The target was the bacterial enzyme 6,7-dimethyl-8-ribityllumazine synthase.

Target sequence: MSVYRGRLKVPRKRLGIVVSRFNEFITQRLLTSALETLESAGVREKNISVIWVPGALEVPQFCKKLAQRSFDAIIALACVLRGGTHHFECVSGEITRGISQVALETGVPIATGVITANTLEEAIERAGMKAGNKGAQAALAALEIADLNRRLQNKKHQGQRKRK

Starting minibinder sequence: ENYYKIEYKGKKLNKAERYVVDYAAMLLFGVLQEKNLLIEVKSAAYDEKTKIASVEAIGYDKNGKALATLILKIDDEGKIKSKDLKLLPPQ

The predicted pose of the binder on its target:
Amino acid sequence: MSVYRGRLKVPRKRLGIVVSRFNEFITQRLLTSALETLESAGVREKNISVIWVPGALEVPQFCKKLAQRSFDAIIALACVLRGGTHHFECVSGEITRGISQVALETGVPIATGVITANTLEEAIERAGMKAGNKGAQAALAALEIADLNRRLQNKKHQGQRKRK
Amino acid sequence: ENYYKIEYKGKKLNKAERYVVDYAAMLLFGVLQEKNLLIEVKSAAYDEKTKIASVEAIGYDKNGKALATLILKIDDEGKIKSKDLKLLPPQ
């Protein structure tokens, strides 16, 4: 039986972050917490790229653009607040589906810190303390899955391809 | 981002105090939706015994008109223990 787990202290990783400006007063906090988490894990600032997009629906397409580059993982950050219409569920589903599709198509791990909340307090709470912060949680997940992905790829791809 | 500006003339805030201040600012902005919201922090404290962070804050428009007062207490998990938000009358 073989068991693989990713590490959380992986300072040599390149991380891309796609963050939505919609509800920026919340998503900025998600980004700050994600960056603090990456720094604590030893990821250097020069190895982190941050892209701000206008809204949550732009997140999947720009995750794809980053996934076509040399990133070990991508962190997707957004906040969708219920506005009392059916559009809330549609937007939330479209983001989740789009991100999943990009990850499967590209093989680049994408961790999500997407808040979907019915109230302002719920959203603030999930963008709050480190342990409960969706941005921090997404950063930890990204580090773990980047390392796990590398471990599995190295065992199957060593010597398989030359690159110039 | 120019959503709001926080003013506090007290001692340097620890992590718990900064968190409850940020929570209050986000809550005030989210409720008021006021452009150029000015947030005056009257007090911020963390009680090590109870693990409760507390803040008293006032939100103003750009002209200095008080729009709301907030007294907020949160625990270490970020859950609201008490919230006293008063919207002030128009002038």
């Amino acid at each position: 039986m073989s068991v693989y787990r990713g590490r959380l202290k992986v300072p040599r990783k390149r991380l891309g972050i796609v963050v939505s400006r919609f509800n920026e007063f919340i998503t900025q906090r998600l980004l700050t917490s994600a960056l603090e988490t990456l720094e604590s894990a030893g990821v250097r600032e020069k190895n982190i790229s941050v892209i701000w997009v206008p809204g949550a629906l732009e997140v999947p397409q720009f995750c794809k653009k980053l996934a076509q580059r040399s990133f070990d993982a991508i962190i997707a950050l957004a906040c969708v607040l219920r506005g009392g219409t059916h559009h809330f569920e549609c937007v939330s589903g479209e983001i989740t589906r789009g991100i999943s599709q990009v990850a499967l198509e590209t093989g680049v791990p994408i961790a999500t810190g997407v808040i979907t909340a019915n109230t302002l307090e719920e959203a603030i709470e999930r963008a709050g303390m480190k342990a409960g912060n969706k941005g921090a949680q997404a950063a930890l997940a990204a580090l773990e899955i980047a390392d796990l992905n590398r471990r599995l790829q190295n065992k199957k791809h060593q010597g398989q391809r030359k690159r110039k | 981002e120019n959503y709001y500006k926080i003013e506090y003339k007290g001692k340097k805030l620890n992590k718990a105090e900064r968190y409850v201040v940020d929570y209050a600012a986000m809550l005030l902005f989210g409720v008021l939706q006021e452009k150029n919201l000015l947030i005056e922090v009257k007090s911020a404290a963390y009680d090590e015994k109870t693990k409760i962070a507390s803040v008293e804050a006032i939100g103003y428009d750009k002209n200095g008109k008080a729009l709301a007062t907030l007294i907020l207490k949160i625990d270490d998990e970020g859950k609201i223990k008490s919230k006293d938000l008063k919207l002030l009358p128009p002038q």

All structures and outcomes described here were computed, and none was measured.

The first design carried Met26→Phe in helix 1 of the binder and was predicted to bind far worse than the starting sequence, which remained the parent. Met26 had rested against target Phe25, Arg29 and Ile124, whereas the edited binder could not be placed reliably on the target. A rigid ring may not have fitted the space that the flexible methionine occupied.

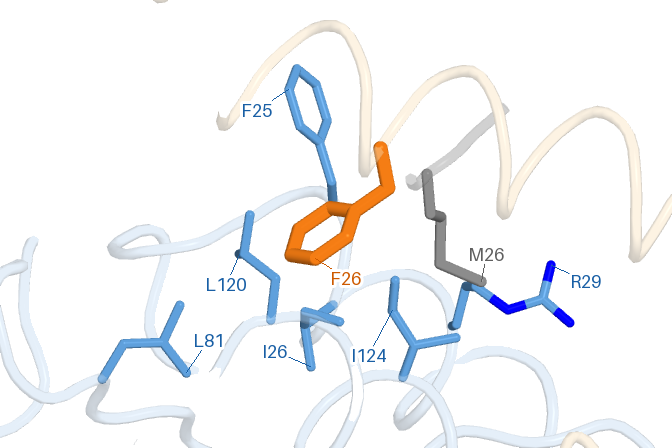
Met26→Phe, with the old side chain in gray, the new one in orange and target residues, including Phe25, Arg29 and Ile124, in blue. These views use one predicted model apiece and draw its polar contacts as dashes; only those that persist from model to model count as bonds in the text.

With Tyr23→Phe, also in helix 1, predicted binding was improved. Removing the hydroxyl ended a hydrogen bond to the backbone of target Glu121, but the ring stayed against target Ile124 and Glu125. Elsewhere, binder Met26 reached target Ile26, and the backbone of binder Ile80 formed a hydrogen bond to target Glu125. The less polar ring may have let the binder settle more favorably. This design became the parent.

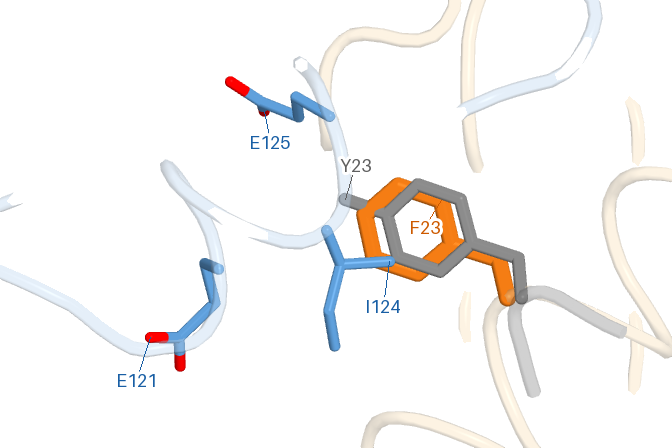
Tyr23→Phe beside target Glu121, Ile124 and Glu125.

Met26→Leu left predicted binding essentially unchanged and was not kept. Leucine still met target Arg29 and Ile124 but no longer reached Phe25 or Ile26. The salt bridge from binder Asp22 to target Arg29 was also lost, as was the new backbone hydrogen bond of binder Ile80. These losses did not explain the neutral result, although an aliphatic side chain near methionine in size seemed easier to accommodate than a ring.

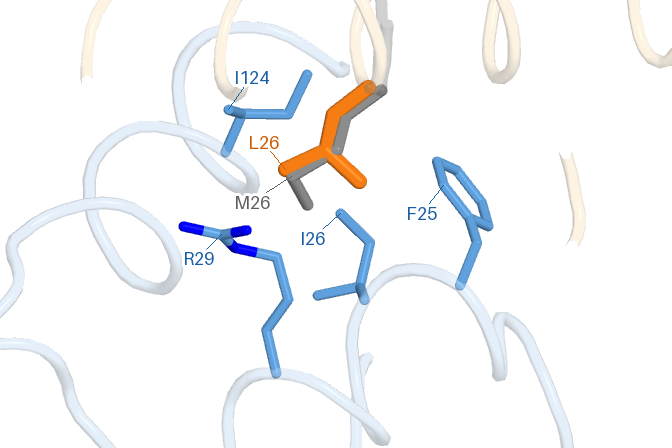
Met26→Leu with target Phe25, Ile26, Arg29 and Ile124.

The helix 1 edit Gly30→Tyr was computed to be strongly unfavorable and was discarded. Glycine had made only glancing contact with target Phe25 and Leu120, and with tyrosine no dependable binding arrangement emerged. The helix probably passed too close to the target here to admit a large side chain.

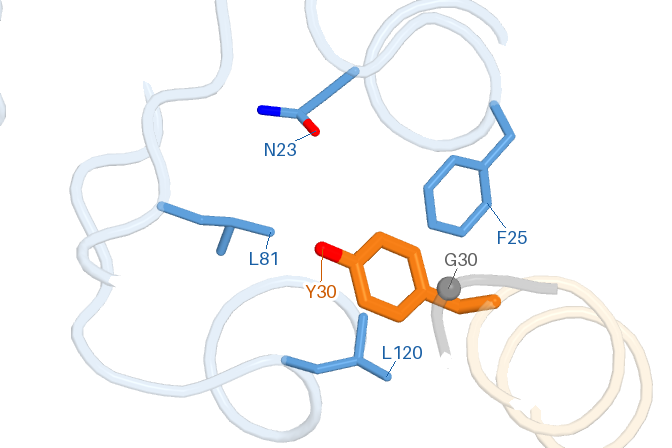
Gly30→Tyr near target Asn23, Phe25, Leu81 and Leu120.

After Ile80→Lys, in a binder loop, predicted affinity was about the same, and the parent was retained. Lysine preserved both the packing against target Glu121 and the hydrogen bond to target Glu125, while binder Lys79 gained contact with the latter. That hydrogen bond came from the binder's backbone, which may explain why so different a side chain was tolerated.

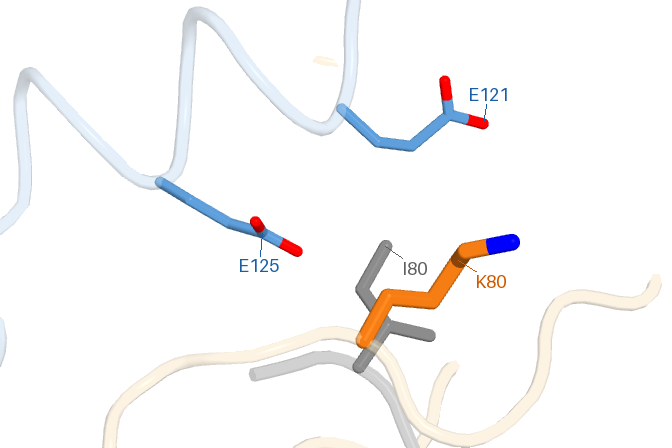
Ile80→Lys next to target Glu121 and Glu125.

The design with Tyr19→Asp in helix 1 was predicted to bind better. Tyrosine had covered target Gly128 and Met129, while the shorter aspartate touched only Met129. Binder Phe23 now extended its contacts to both residues, and binder Asp22 added packing against target Arg29. In exchange, binder Met26 lost target Ile26, and binder Leu27 lost target Leu120 and Glu121. Removing the bulky tyrosine may have let Phe23 seat more fully, though the added negative charge could also have contributed. The edit was carried forward alongside Phe23 in the new parent.

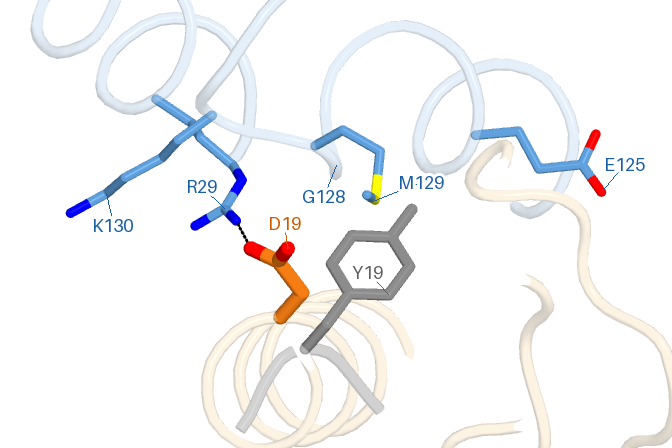
Tyr19→Asp with target Arg29, Glu125, Gly128, Met129 and Lys130.

Predicted affinity was lower with Asp22→Tyr in helix 1, and the edit was rejected. Aspartate had both lain against target Arg29 and formed a salt bridge with it. Tyrosine maintained the contact but offered no negative charge, suggesting that the charge pairing mattered.

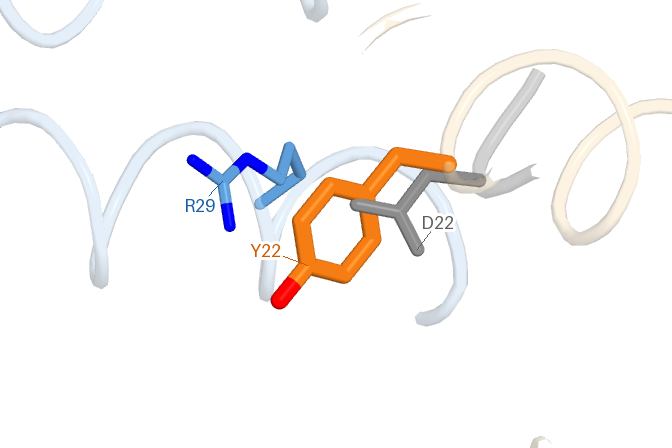
Asp22→Tyr opposite target Arg29.

Asn2→Met, in the binder's N-terminal loop, made no appreciable difference to predicted binding and was not adopted. Neither side chain engaged the target consistently, so the added hydrophobic surface apparently had no partner.

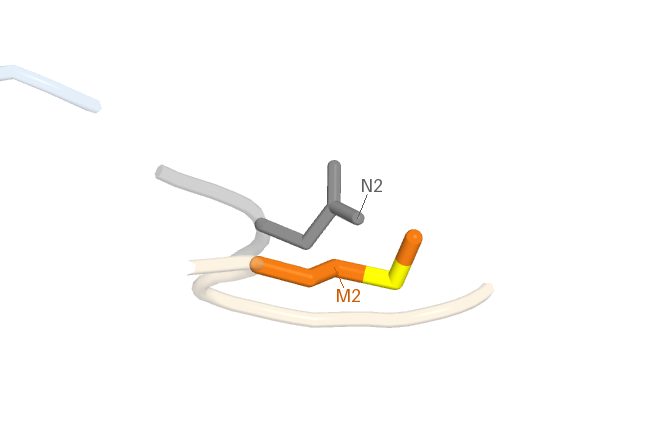
Asn2→Met, with no target residue near enough to be drawn.

Asp22→Val reduced predicted binding, so the parent kept its aspartate. Like tyrosine, valine touched target Arg29 without forming a salt bridge. Losses with both a large and a small uncharged side chain pointed to charge, more than size, as the useful property at this position.

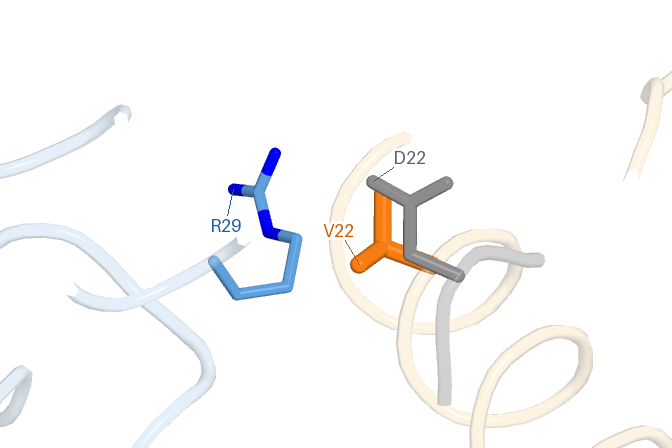
Asp22→Val beside target Arg29.

For Leu27→Tyr in helix 1, predicted binding was roughly unchanged, and leucine was retained. In the parent it contacted only target Ile124; tyrosine also reached target Leu120 and Glu121 and hydrogen-bonded to the latter. The broader contact brought no clear benefit, perhaps because stripping water from the polar groups offset the gain.

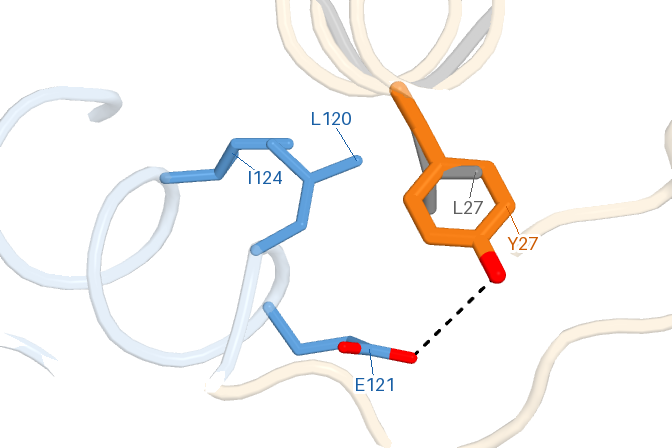
Leu27→Tyr with target Leu120, Glu121 and Ile124.

The loop edit Tyr3→Pro was computed to be about neutral and was not carried forward. Tyrosine had lain across target Glu24 and Phe25, with a hydrogen bond to Glu24, whereas proline kept only the Phe25 contact. The interactions with Glu24 therefore appeared to contribute little.

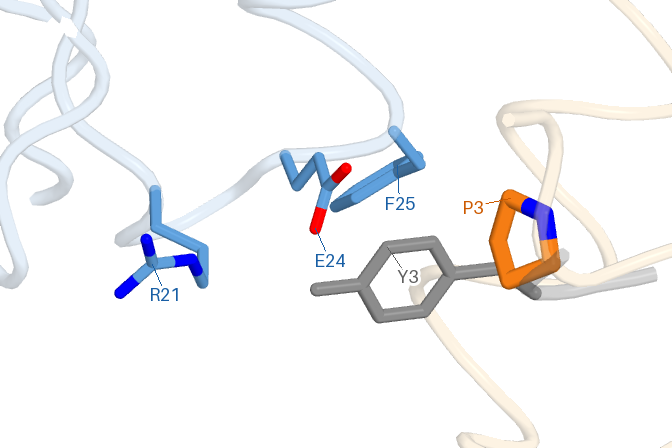
Tyr3→Pro near target Arg21, Glu24 and Phe25.

Reversing the charge of the binder's first side chain with Glu1→Arg left predicted affinity much as it was, and the parent stood. Glutamate had only grazed target Arg21 and Glu24, while arginine brought a positive charge near that of Arg21. A mobile chain end could plausibly have eased any repulsion.

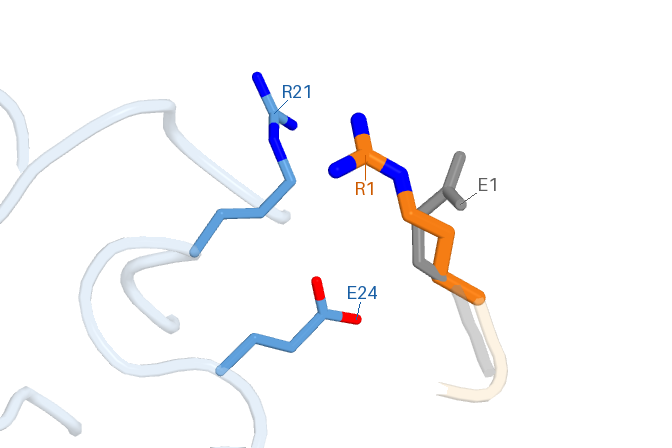
Glu1→Arg alongside target Arg21 and Glu24.

With Phe23→Gln, predicted binding was greatly reduced, and the edit was dropped. The ring had spanned target Ile124, Glu125, Gly128 and Met129, but glutamine reached only Ile124. Because glycine has no side chain, the target helix probably offered a shallow surface here that a broad ring covered much better than a flexible, polar amide.

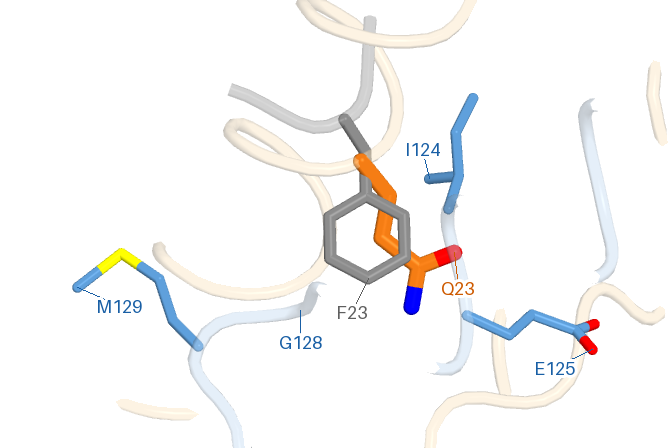
Phe23→Gln with target Ile124, Glu125, Gly128 and Met129.

The design carrying Glu77→Lys in a binder loop was predicted to bind about as well as the parent and did not replace it. Either residue merely brushed target Met129, consistent with a peripheral position where the sign of the charge mattered little.

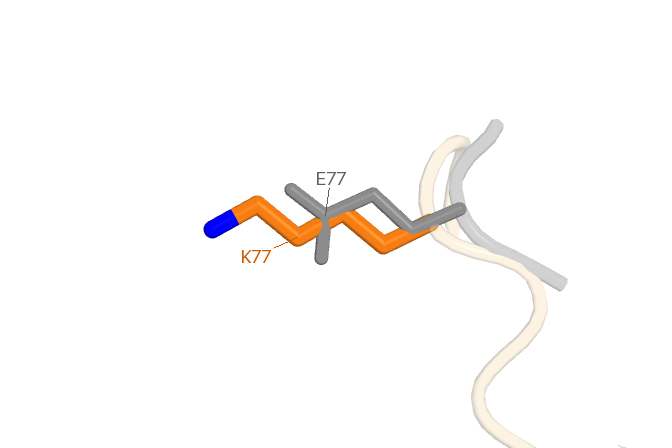
Glu77→Lys, with no target residue within drawing distance.

Lys79→Glu, in a loop nearby, gave far lower predicted affinity and was not kept. In the parent, lysine made only marginal contact with target Glu125. Glutamate instead packed against target Lys130 and formed a salt bridge with it, and binder Leu27 regained target Leu120 and Glu121. However, binder Phe23 lost target Gly128, and binder Ile80 lost its packing against target Glu125. A negative charge near Glu125 may have been repelled, shifting the binder at a cost that the new salt bridge could not repay.

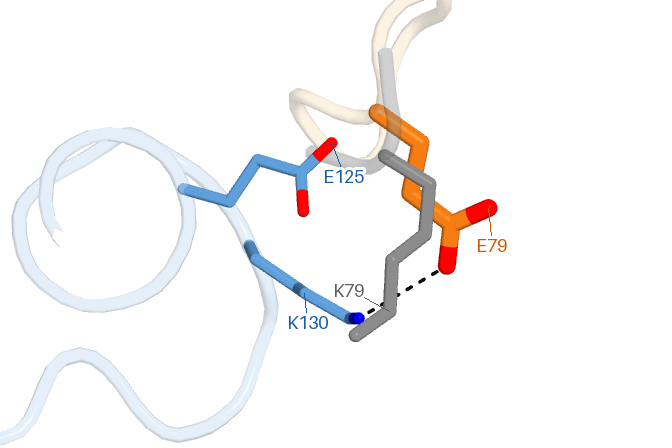
Lys79→Glu near target Glu125 and Lys130.

Predicted binding was effectively unchanged by Lys83→Tyr in strand 5, and lysine stayed in the parent. Both side chains lay against target Glu121, with tyrosine replacing the salt bridge by a hydrogen bond. Binder Leu27 also picked up target Leu120. A neutral hydrogen-bond donor thus seemed an adequate partner for this carboxylate.

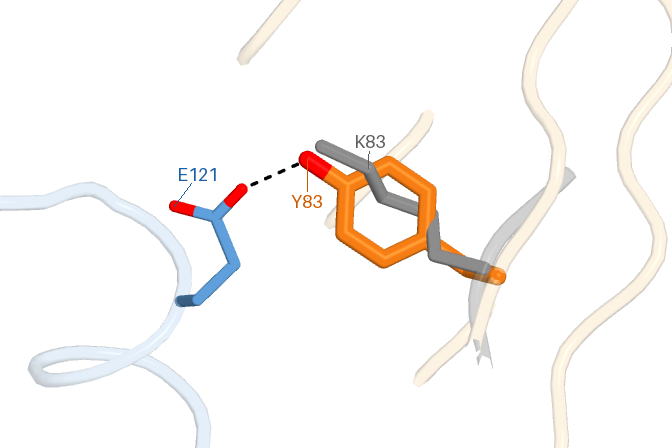
Lys83→Tyr opposite target Glu121.

Tyr3→Trp was computed to be neither favorable nor unfavorable and was set aside. The larger ring kept the contacts with target Glu24 and Phe25 and added target Gln28, but lost the hydrogen bond to Glu24. Binder Leu27 recovered target Leu120 and Glu121. Together with the proline design, this suggested that position 3 was permissive.

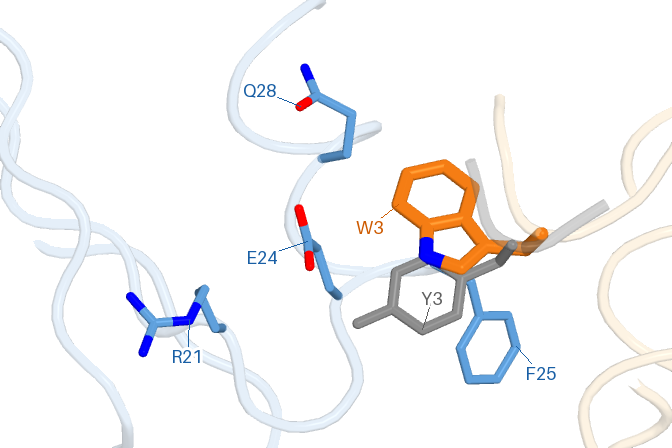
Tyr3→Trp with target Arg21, Glu24, Phe25 and Gln28.

The Lys83→Ile design was predicted to bind worse and was rejected. Isoleucine still touched target Glu121, and binder Leu27 gained target Leu120, but the salt bridge was gone with no hydrogen bond in its place. Since tyrosine had been tolerated, the likely cause was the lack of a polar partner for the glutamate.

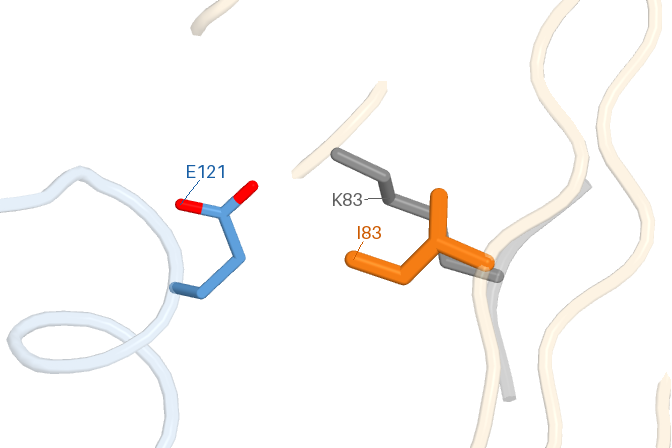
Lys83→Ile beside target Glu121.

The best design overall was Tyr19→Asp + Tyr23→Phe, which had a confidently modelled interface and was predicted to bind far better than the starting minibinder.

Final sequence: ENYYKIEYKGKKLNKAERDVVDFAAMLLFGVLQEKNLLIEVKSAAYDEKTKIASVEAIGYDKNGKALATLILKIDDEGKIKSKDLKLLPPQ

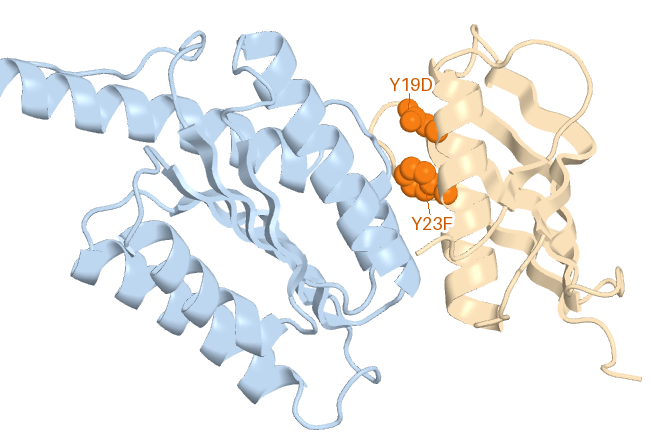
The final complex, with the target in pale blue, the binder in pale orange and the side chains of Tyr19→Asp + Tyr23→Phe as orange spheres.

Overall, the predictions favored a binder whose helix 1 laid nonpolar side chains over target Phe25 and Ile124 and toward Gly128 and Met129. On the binder, position 23 did best with phenylalanine, position 26 accepted methionine or leucine, and Leu27 and the unvaried Phe29 completed this surface. Aspartate was preferred to tyrosine at position 19. Among the polar contacts, the predictions favored an acidic residue at binder position 22 opposite target Arg29 and a positive charge or hydrogen-bond donor at position 83 opposite target Glu121, while the backbone at position 80 engaged target Glu125. They argued against aromatic bulk at binder positions 26 and 30, glutamine at 23, uncharged residues at 22, a negative charge at 79 and a purely nonpolar side chain at 83. The edits tried at positions 1, 2, 3, 27, 77 and 80 had little effect, and added contacts alone did not reliably raise predicted affinity.